Scientist: The target is a Tox-URI2 domain-containing protein from Bacillales: MNHGYEIYTKSGGKKNVVKVGISAGRLNKNGSSRRANKQVRKWNKQAGYEKYKSRVVQKKLKGRSKALRWEQGHVNRVYLKKAKLNKHRRPTPQKWRWY

The starting minibinder is: SEEEEEMREEAQAFVNFFMEQVKDAVKKLGKKVDVKNIVKKAKEYLIENGIIDAKKDKKLMKIFEKMLTKNLKKYKAAQ

Modelled complex:
């Protein structure tokens, strides 16, 4: 059972998604992602302040194939909304070709 | 409602993305622009690339389709 998460920043009240991720790990009691929280702690330590936050966006992604499809789709979704994805490596957003 | 307003905001963000992608072609083609086909292709992209779930996001898709169609017709008419 997998979950999907975002890691984001807020600057001047404006949210920017920096990374989208998935994890097979169990959620914490409060519904947060252990994997996302570990990454946020690492990046905040490097930044020297509480710059990054995370949230679980999708729960109960059964199997790796479904989780990977969700990850690609969510990357595309936040990209269309102008997320910079500046800490995100893979998957990259999929281009629209309409002609 | 708050949920509906959030859907309209997201739909508007999607519309802005597609308008940026098609503006130059709409300007060049003018009256020859096939608005229905552009909207069809945009909807296919959203579904095929996992952005919108055809079953779970029916209301969002409906808002998006109406909004994109209106924006494309308006932009086409202004050319």
């Amino acid at each position: 059972m997998n979950h999907g998460y975002e890691i984001y920043t807020k600057s001047g009240g404006k949210k920017n998604v920096v990374k989208v991720g998935i994890s097979a790990g169990r959620l914490n009691k409060n519904g947060s992602s252990r994997r996302a929280n570990k990454q946020v702690r690492k990046w905040n330590k490097q930044a020297g302040y509480e710059k990054y936050k995370s949230r679980v966006v999708q729960k109960k992604l059964k199997g790796r194939s479904k989780a990977l499809r969700w990850e690609q789709g969510h990357v595309n979704r936040v990209y269309l909304k102008k997320a910079k994805l500046n800490k995100h490596r893979r998957p990259t957003p999929q281009k629209w070709r309409w002609y | 409602s708050e949920e509906e307003e959030e859907m309209r905001e997201e739909a508007q963000a999607f519309v802005n993305f597609f308008m940026e992608q098609v503006k130059d072609a709409v300007k060049k083609l003018g009256k020859k622009v096939d608005v229905k086909n552009i909207v069809k292709k945009a909807k296919e992209y959203l579904i095929e690339n996992g952005i919108i779930d055809a079953k779970k996001d029916k209301k969002l898709m409906k808002i998006f389709e109406k909004m994109l169609t209106k924006n494309l017709k308006k932009y086409k008419a202004a050319q």

Colleague: Every structure and effect on binding here comes from computation, not experiment.

Scientist: What does F17R+F18I do to the binder's first helix?

Colleague: It brings a predicted loss, so the starting sequence remains the working design. Arg17 keeps the old phenylalanine's contact with target Leu80, reaches Lys82 and hydrogen-bonds to Tyr79. Ile18, however, loses the target's Leu80 and Trp96. The missing ring may matter, but the mutations aren't tested separately.

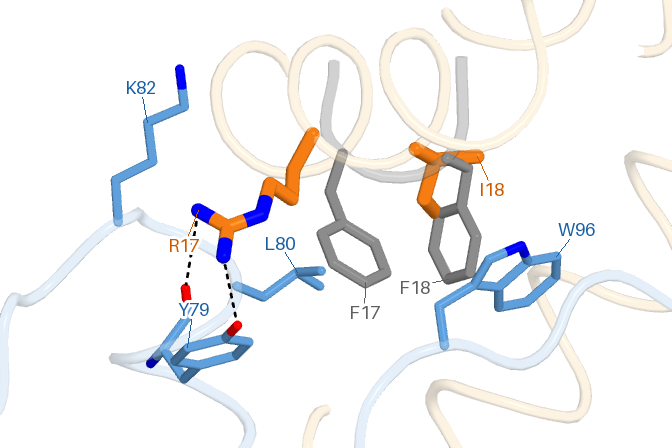
F17R+F18I by target Tyr79, Leu80, Lys82 and Trp96, with old side chains gray, new ones orange and target residues blue. Here and below, any dashes link polar atoms that lie close in one sampled model; some don't hold up in repeat predictions, and the text doesn't count them.

Scientist: And M7A+Y45F?

Colleague: A predicted gain, and this becomes the working design. Position 7 has no lasting target contact either way. In the second helix, Phe45 gives up tyrosine's hydrogen bond to the target's Gln94 backbone, keeps Leu80 and Trp96, and adds Lys95. Binder Asn49 now hydrogen-bonds to Gln94, and binder Asp57 forms a salt bridge with target Arg77. The credit belongs to the pair.

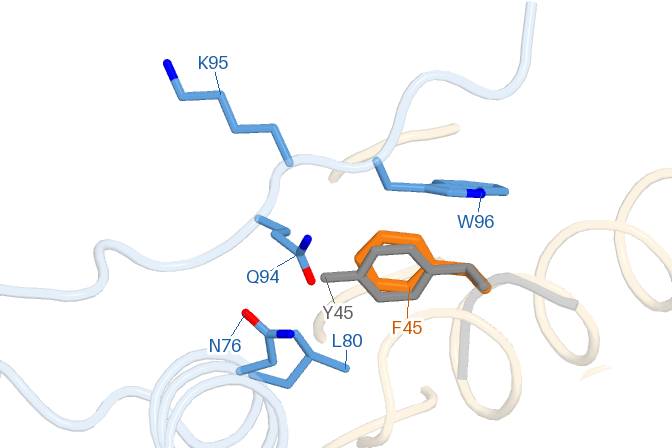
Y45F with target Asn76, Leu80, Gln94, Lys95 and Trp96.

Scientist: How does V22R fare?

Colleague: The prediction is essentially unchanged, so Val22 stays. Valine sits against target Trp96 and Trp98, whereas arginine leaves Trp96, keeps Trp98 and hydrogen-bonds to Tyr99's backbone. Binder Phe18 shifts toward Trp98 and Glu20 loses its salt bridge to target Lys82, so the changes may cancel.

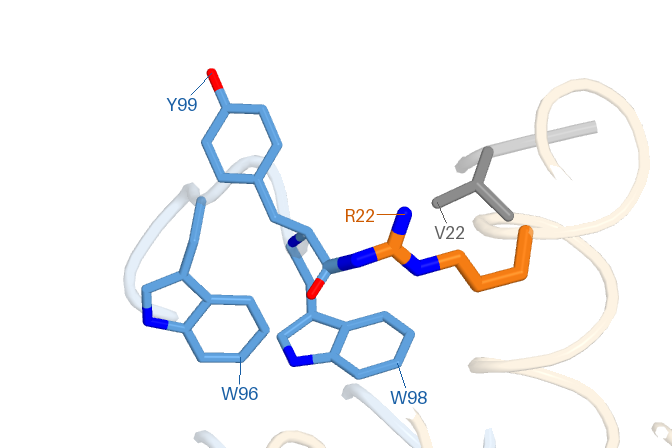
V22R with target Trp96, Trp98 and Tyr99.

Scientist: What about F14W?

Colleague: That gives a large predicted loss and is dropped. Binder Phe14 nestles against target Arg77, Leu80 and Lys81, but with tryptophan the binder can't be placed reliably. I infer that this site is particular about shape, even among aromatics.

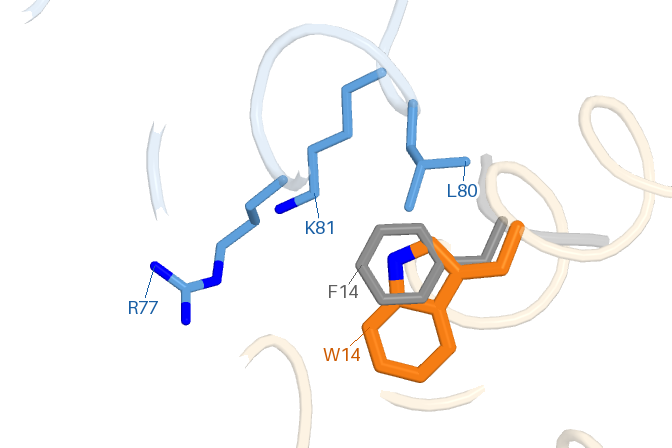
F14W with target Arg77, Leu80 and Lys81.

Scientist: Suppose we take V22A+F45V?

Colleague: A loss is predicted, and neither is kept. Ala22 retains target Trp98 but not Trp96. Val45 touches both tryptophans yet loses Leu80 and Lys95, and binder Phe18 also leaves Leu80. The smaller side chains probably cover this hydrophobic surface less well.

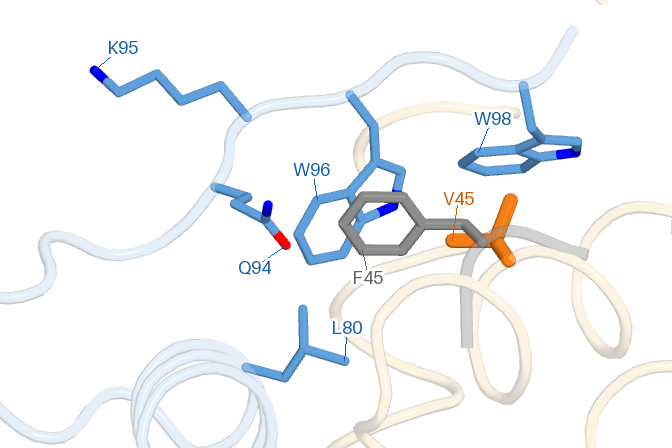
F45V with target Leu80, Gln94, Lys95, Trp96 and Trp98.

Scientist: What happens with F17Y?

Colleague: This round yields a predicted gain, and Tyr17 joins the working design. The ring still rests on target Leu80, while the residue now also touches Trp96 and hydrogen-bonds to its backbone. Adding a polar anchor without sacrificing the ring plausibly outweighs the lost bond from binder Asn49 to target Gln94.

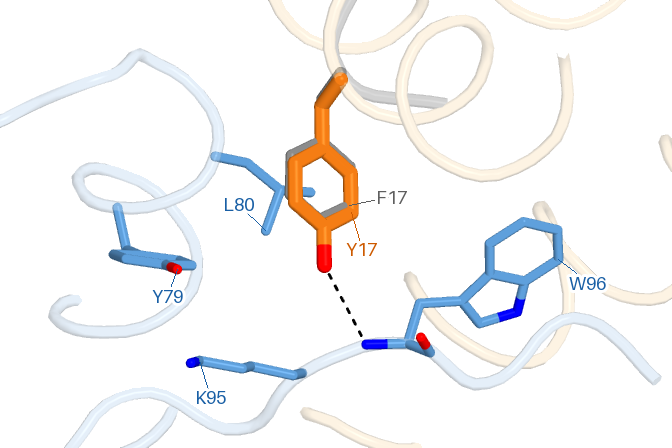
F17Y with target Tyr79, Leu80, Lys95 and Trp96.

Scientist: And Q21N, further along that helix?

Colleague: Predicted binding holds level, and Gln21 stays. Both amides lie against target Trp96, so the shorter one seems to do the same job.

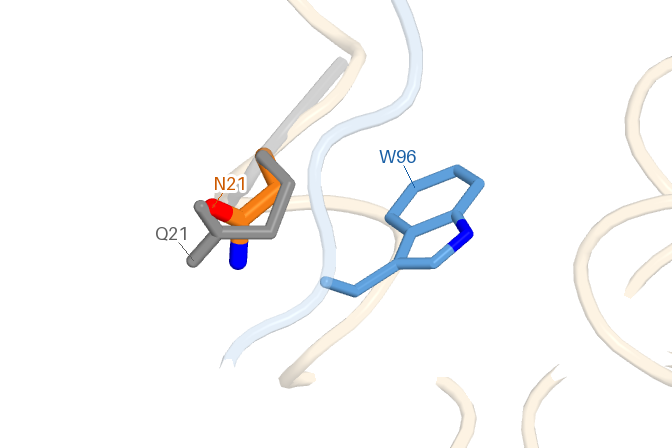
Q21N with target Trp96.

Scientist: Where does Y17M+A25M lead?

Colleague: To a large predicted loss, so it is set aside. Met17 keeps target Leu80 but loses Trp96, hydrogen bond included. Met25 lacks alanine's contact with target Trp98, and binder Glu20 loses its salt bridge. Either mutation could be responsible.

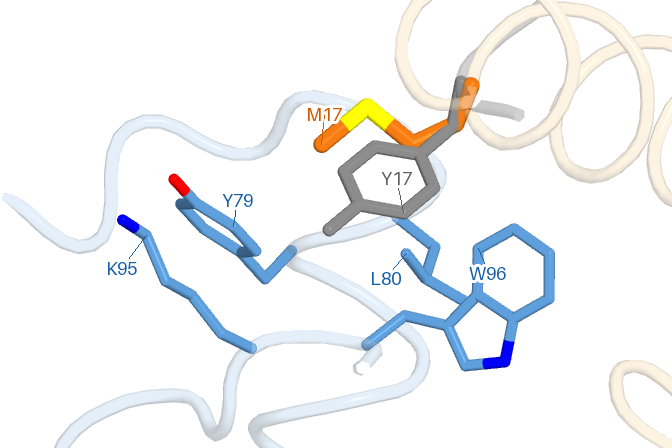
Y17M with target Tyr79, Leu80, Lys95 and Trp96.

Scientist: What of N37K, in the second helix?

Colleague: It is neutral in the predictions and isn't adopted. Neither residue makes steady contact with the target, which probably explains why.

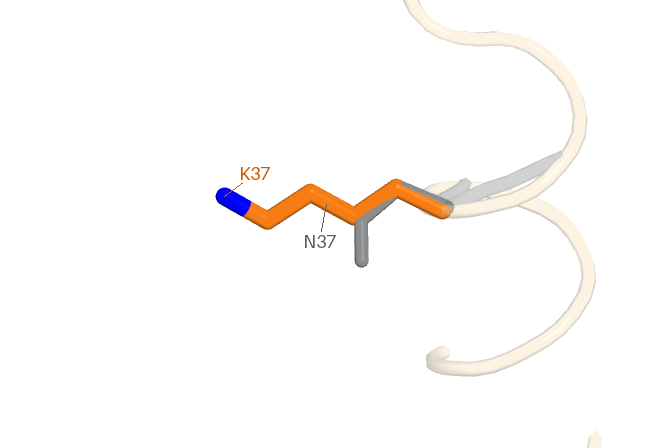
N37K, with no target residue near enough to draw.

Scientist: How about E10V+F45R?

Colleague: The predicted loss is large, and we keep the working design. Binder Glu10 forms salt bridges with target Arg77 and Lys81, while uncharged valine merely touches Lys81. Arg45 hydrogen-bonds to the backbone of target Arg97 and Trp98 but abandons Leu80. Those new bonds apparently can't replace the lost charge pairing and hydrophobic cover.

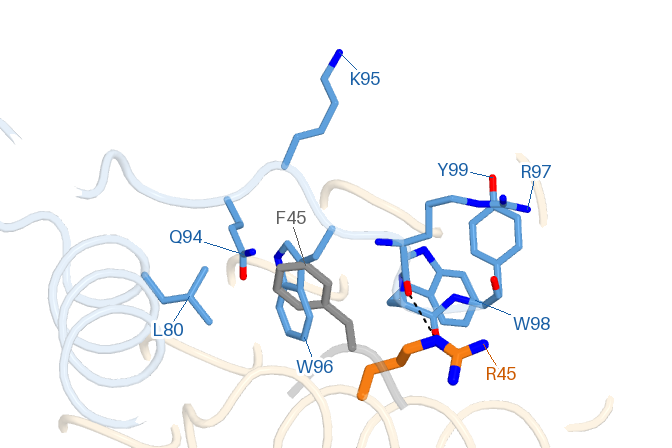
F45R with target Leu80 and the stretch from Gln94 to Tyr99.

Scientist: And F14D+V22R?

Colleague: A large predicted loss, with no dependable binding arrangement, so both are discarded. V22R alone was tolerated in an earlier design, which casts suspicion on Asp14. Its charge might seem to suit target Arg77 and Lys81, but it can't cover their hydrocarbon stems and Leu80 as a ring does.

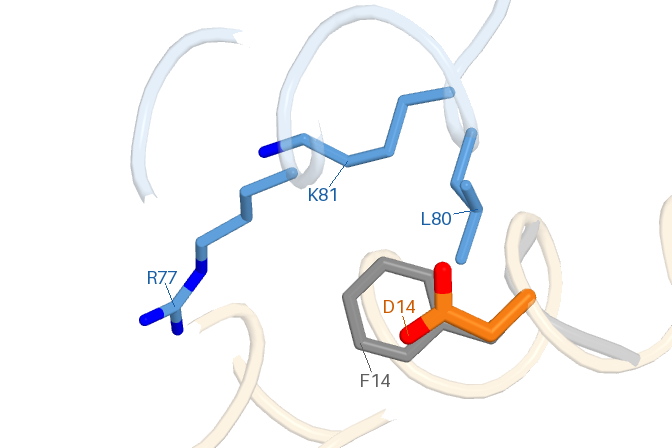
F14D laid onto the earlier design's pose, with target Arg77, Leu80 and Lys81.

Scientist: What does F14Q+F18Y give?

Colleague: It also shows a large predicted loss and goes no further. The original phenylalanines both touch target Leu80, and the variant's position is too uncertain to read contacts. Losing Phe14 fits the earlier pattern, though Tyr18 may contribute.

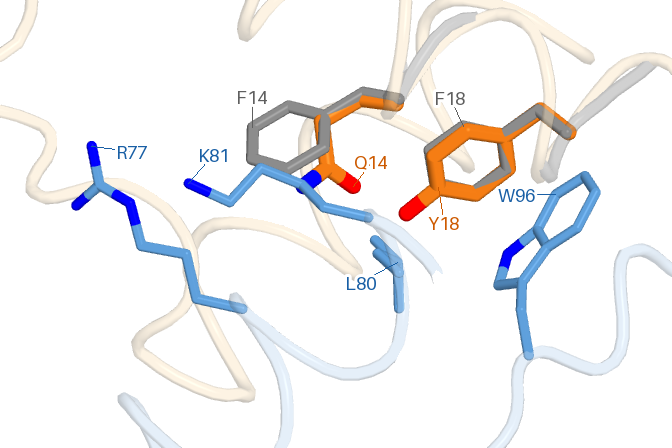
F14Q+F18Y laid onto the earlier design's pose, with target Arg77, Leu80, Lys81 and Trp96.

Scientist: What about G50Y, in the binder's loop?

Colleague: No appreciable change is predicted, so glycine stays. It only grazes target Gly73, while tyrosine reaches Arg69 and binder Asn49 regains its hydrogen bond to Gln94. Those extra contacts bring no evident benefit.

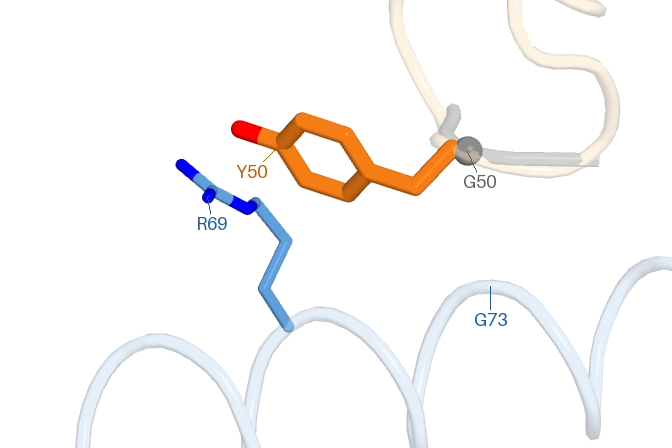
G50Y with target Arg69 and Gly73.

Scientist: And V33A+F45Y?

Colleague: The pair comes out about even in the predictions and isn't carried forward. Loop position 33 has no steady target contact before or after. Tyr45 keeps the ring's contacts and restores the bond to the target's Gln94 backbone. Either ring seems acceptable, which cautions against crediting the earlier gain to Y45F alone.

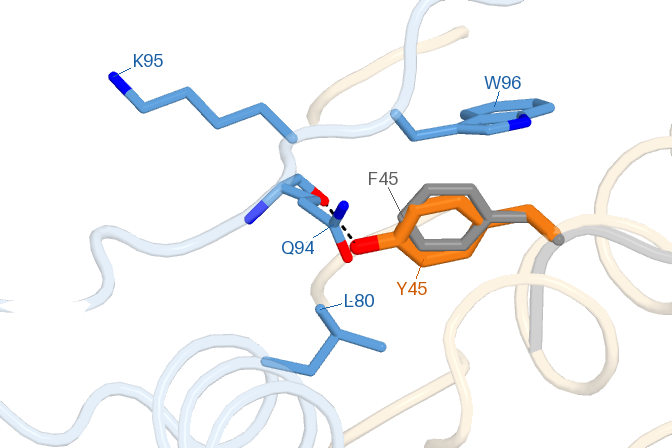
F45Y with target Leu80, Gln94, Lys95 and Trp96.

Scientist: How does E10M+E20A turn out?

Colleague: As a large predicted loss, so both glutamates stay. Met10 touches target Arg77 but forms no salt bridge with it or Lys81, and Ala20 no longer engages Lys82. Binder Phe14 also loses Arg77 and Lys81. The acids likely help hold the helix against this positive patch.

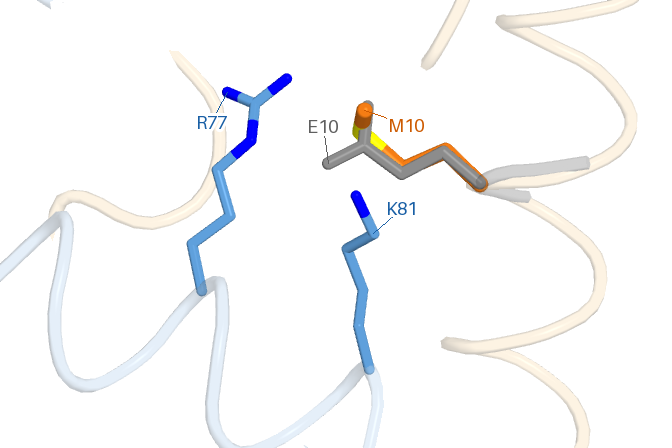
E10M with target Arg77 and Lys81.

Scientist: What does D57E do in the binder's loop?

Colleague: It produces a predicted gain and enters the working design. Both acids form a salt bridge with target Arg77, though glutamate's extra reach may ease the geometry. Elsewhere, binder Lys31 now meets target Trp98 and Tyr99, and binder Phe45 touches Gln94. The contacts don't settle the cause.

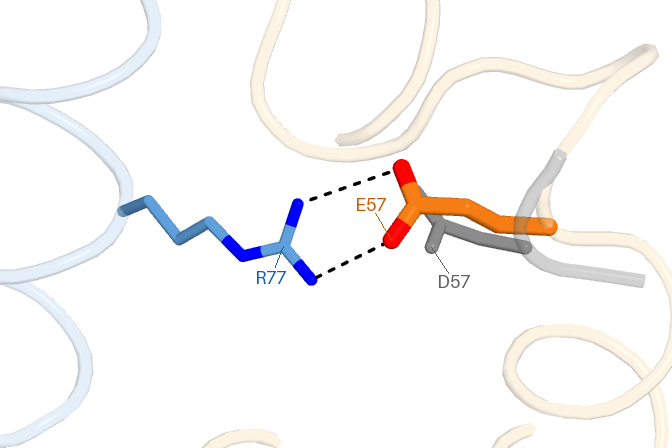
D57E with target Arg77.

Scientist: And E20Q+F45K?

Colleague: We see a predicted loss, and neither is retained. Gln20 loses the salt bridge to target Lys82. Of the ring's partners on the target, Lys45 keeps only Trp96, and binder Tyr17 loses its hydrogen bond. Both weaker charge pairing and thinner packing could contribute.

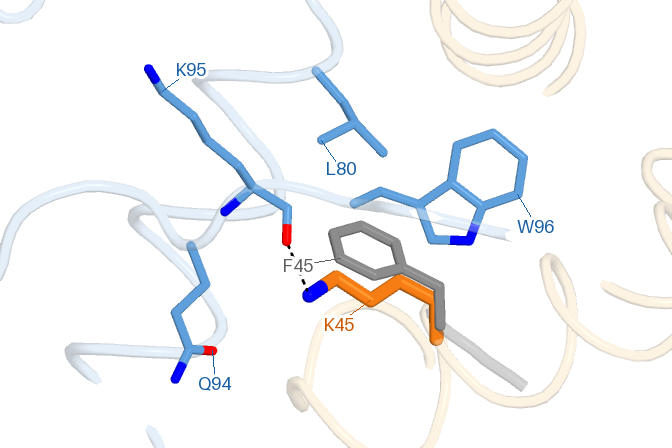
F45K with target Leu80, Gln94, Lys95 and Trp96.

Scientist: What comes of V22D+I51Y?

Colleague: A large predicted loss, with no trustworthy placement, so it is rejected. Asp22 would put a short, charged side chain by the target's tryptophans. Tyr51 might crowd the spot where the loop's isoleucine fits against target Asn76, Arg77 and Leu80. Either explanation is only an inference.

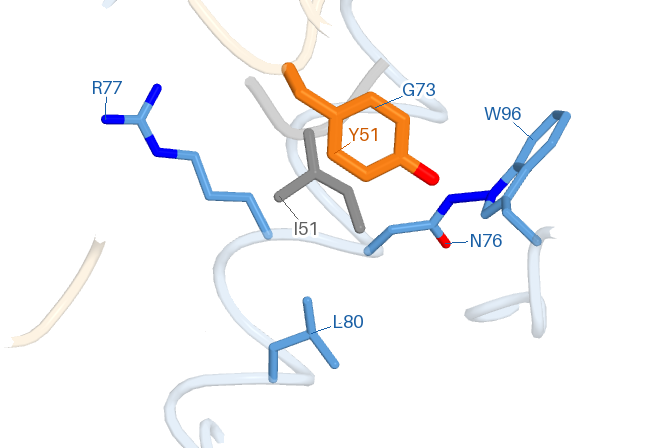
I51Y with target Gly73, Asn76, Arg77, Leu80 and Trp96.

Scientist: Which design is best overall?

Colleague: The one carrying M7A+F17Y+Y45F+D57E, with a large predicted gain over the start and a confidently modelled interface: SEEEEEAREEAQAFVNYFMEQVKDAVKKLGKKVDVKNIVKKAKEFLIENGIIDAKKEKKLMKIFEKMLTKNLKKYKAAQ

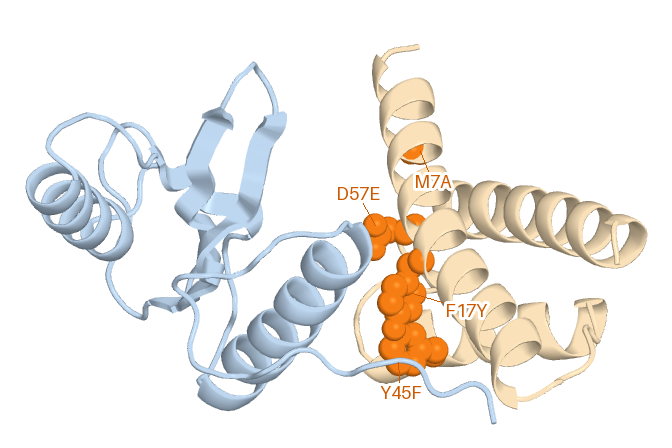
The final complex, with the target pale blue, the binder pale orange and side chains that differ from the start as orange spheres.

Scientist: So what does this target want from a binder?

Colleague: The predictions favor a hydrophobic core around target Leu80 and Trp96. On the binder, that means phenylalanine at 14, tyrosine at 17 for its ring and backbone hydrogen bond, and phenylalanine or tyrosine at 45. Phe18 and Ile51 complete that core, with Val22 and Ala25 by target Trp98, though the losses involving those positions all come from paired mutations.

They also favor acids facing the target's positive patch: binder Glu10 by Arg77 and Lys81, Glu20 by Lys82, and Glu57 by Arg77. Binder positions 21, 37 and 50 tolerate the substitutions tried. Avoid replacing Phe14, removing the rings at 17, 18 or 45, or neutralizing the acids, and don't assume that an added hydrogen bond makes up for lost packing.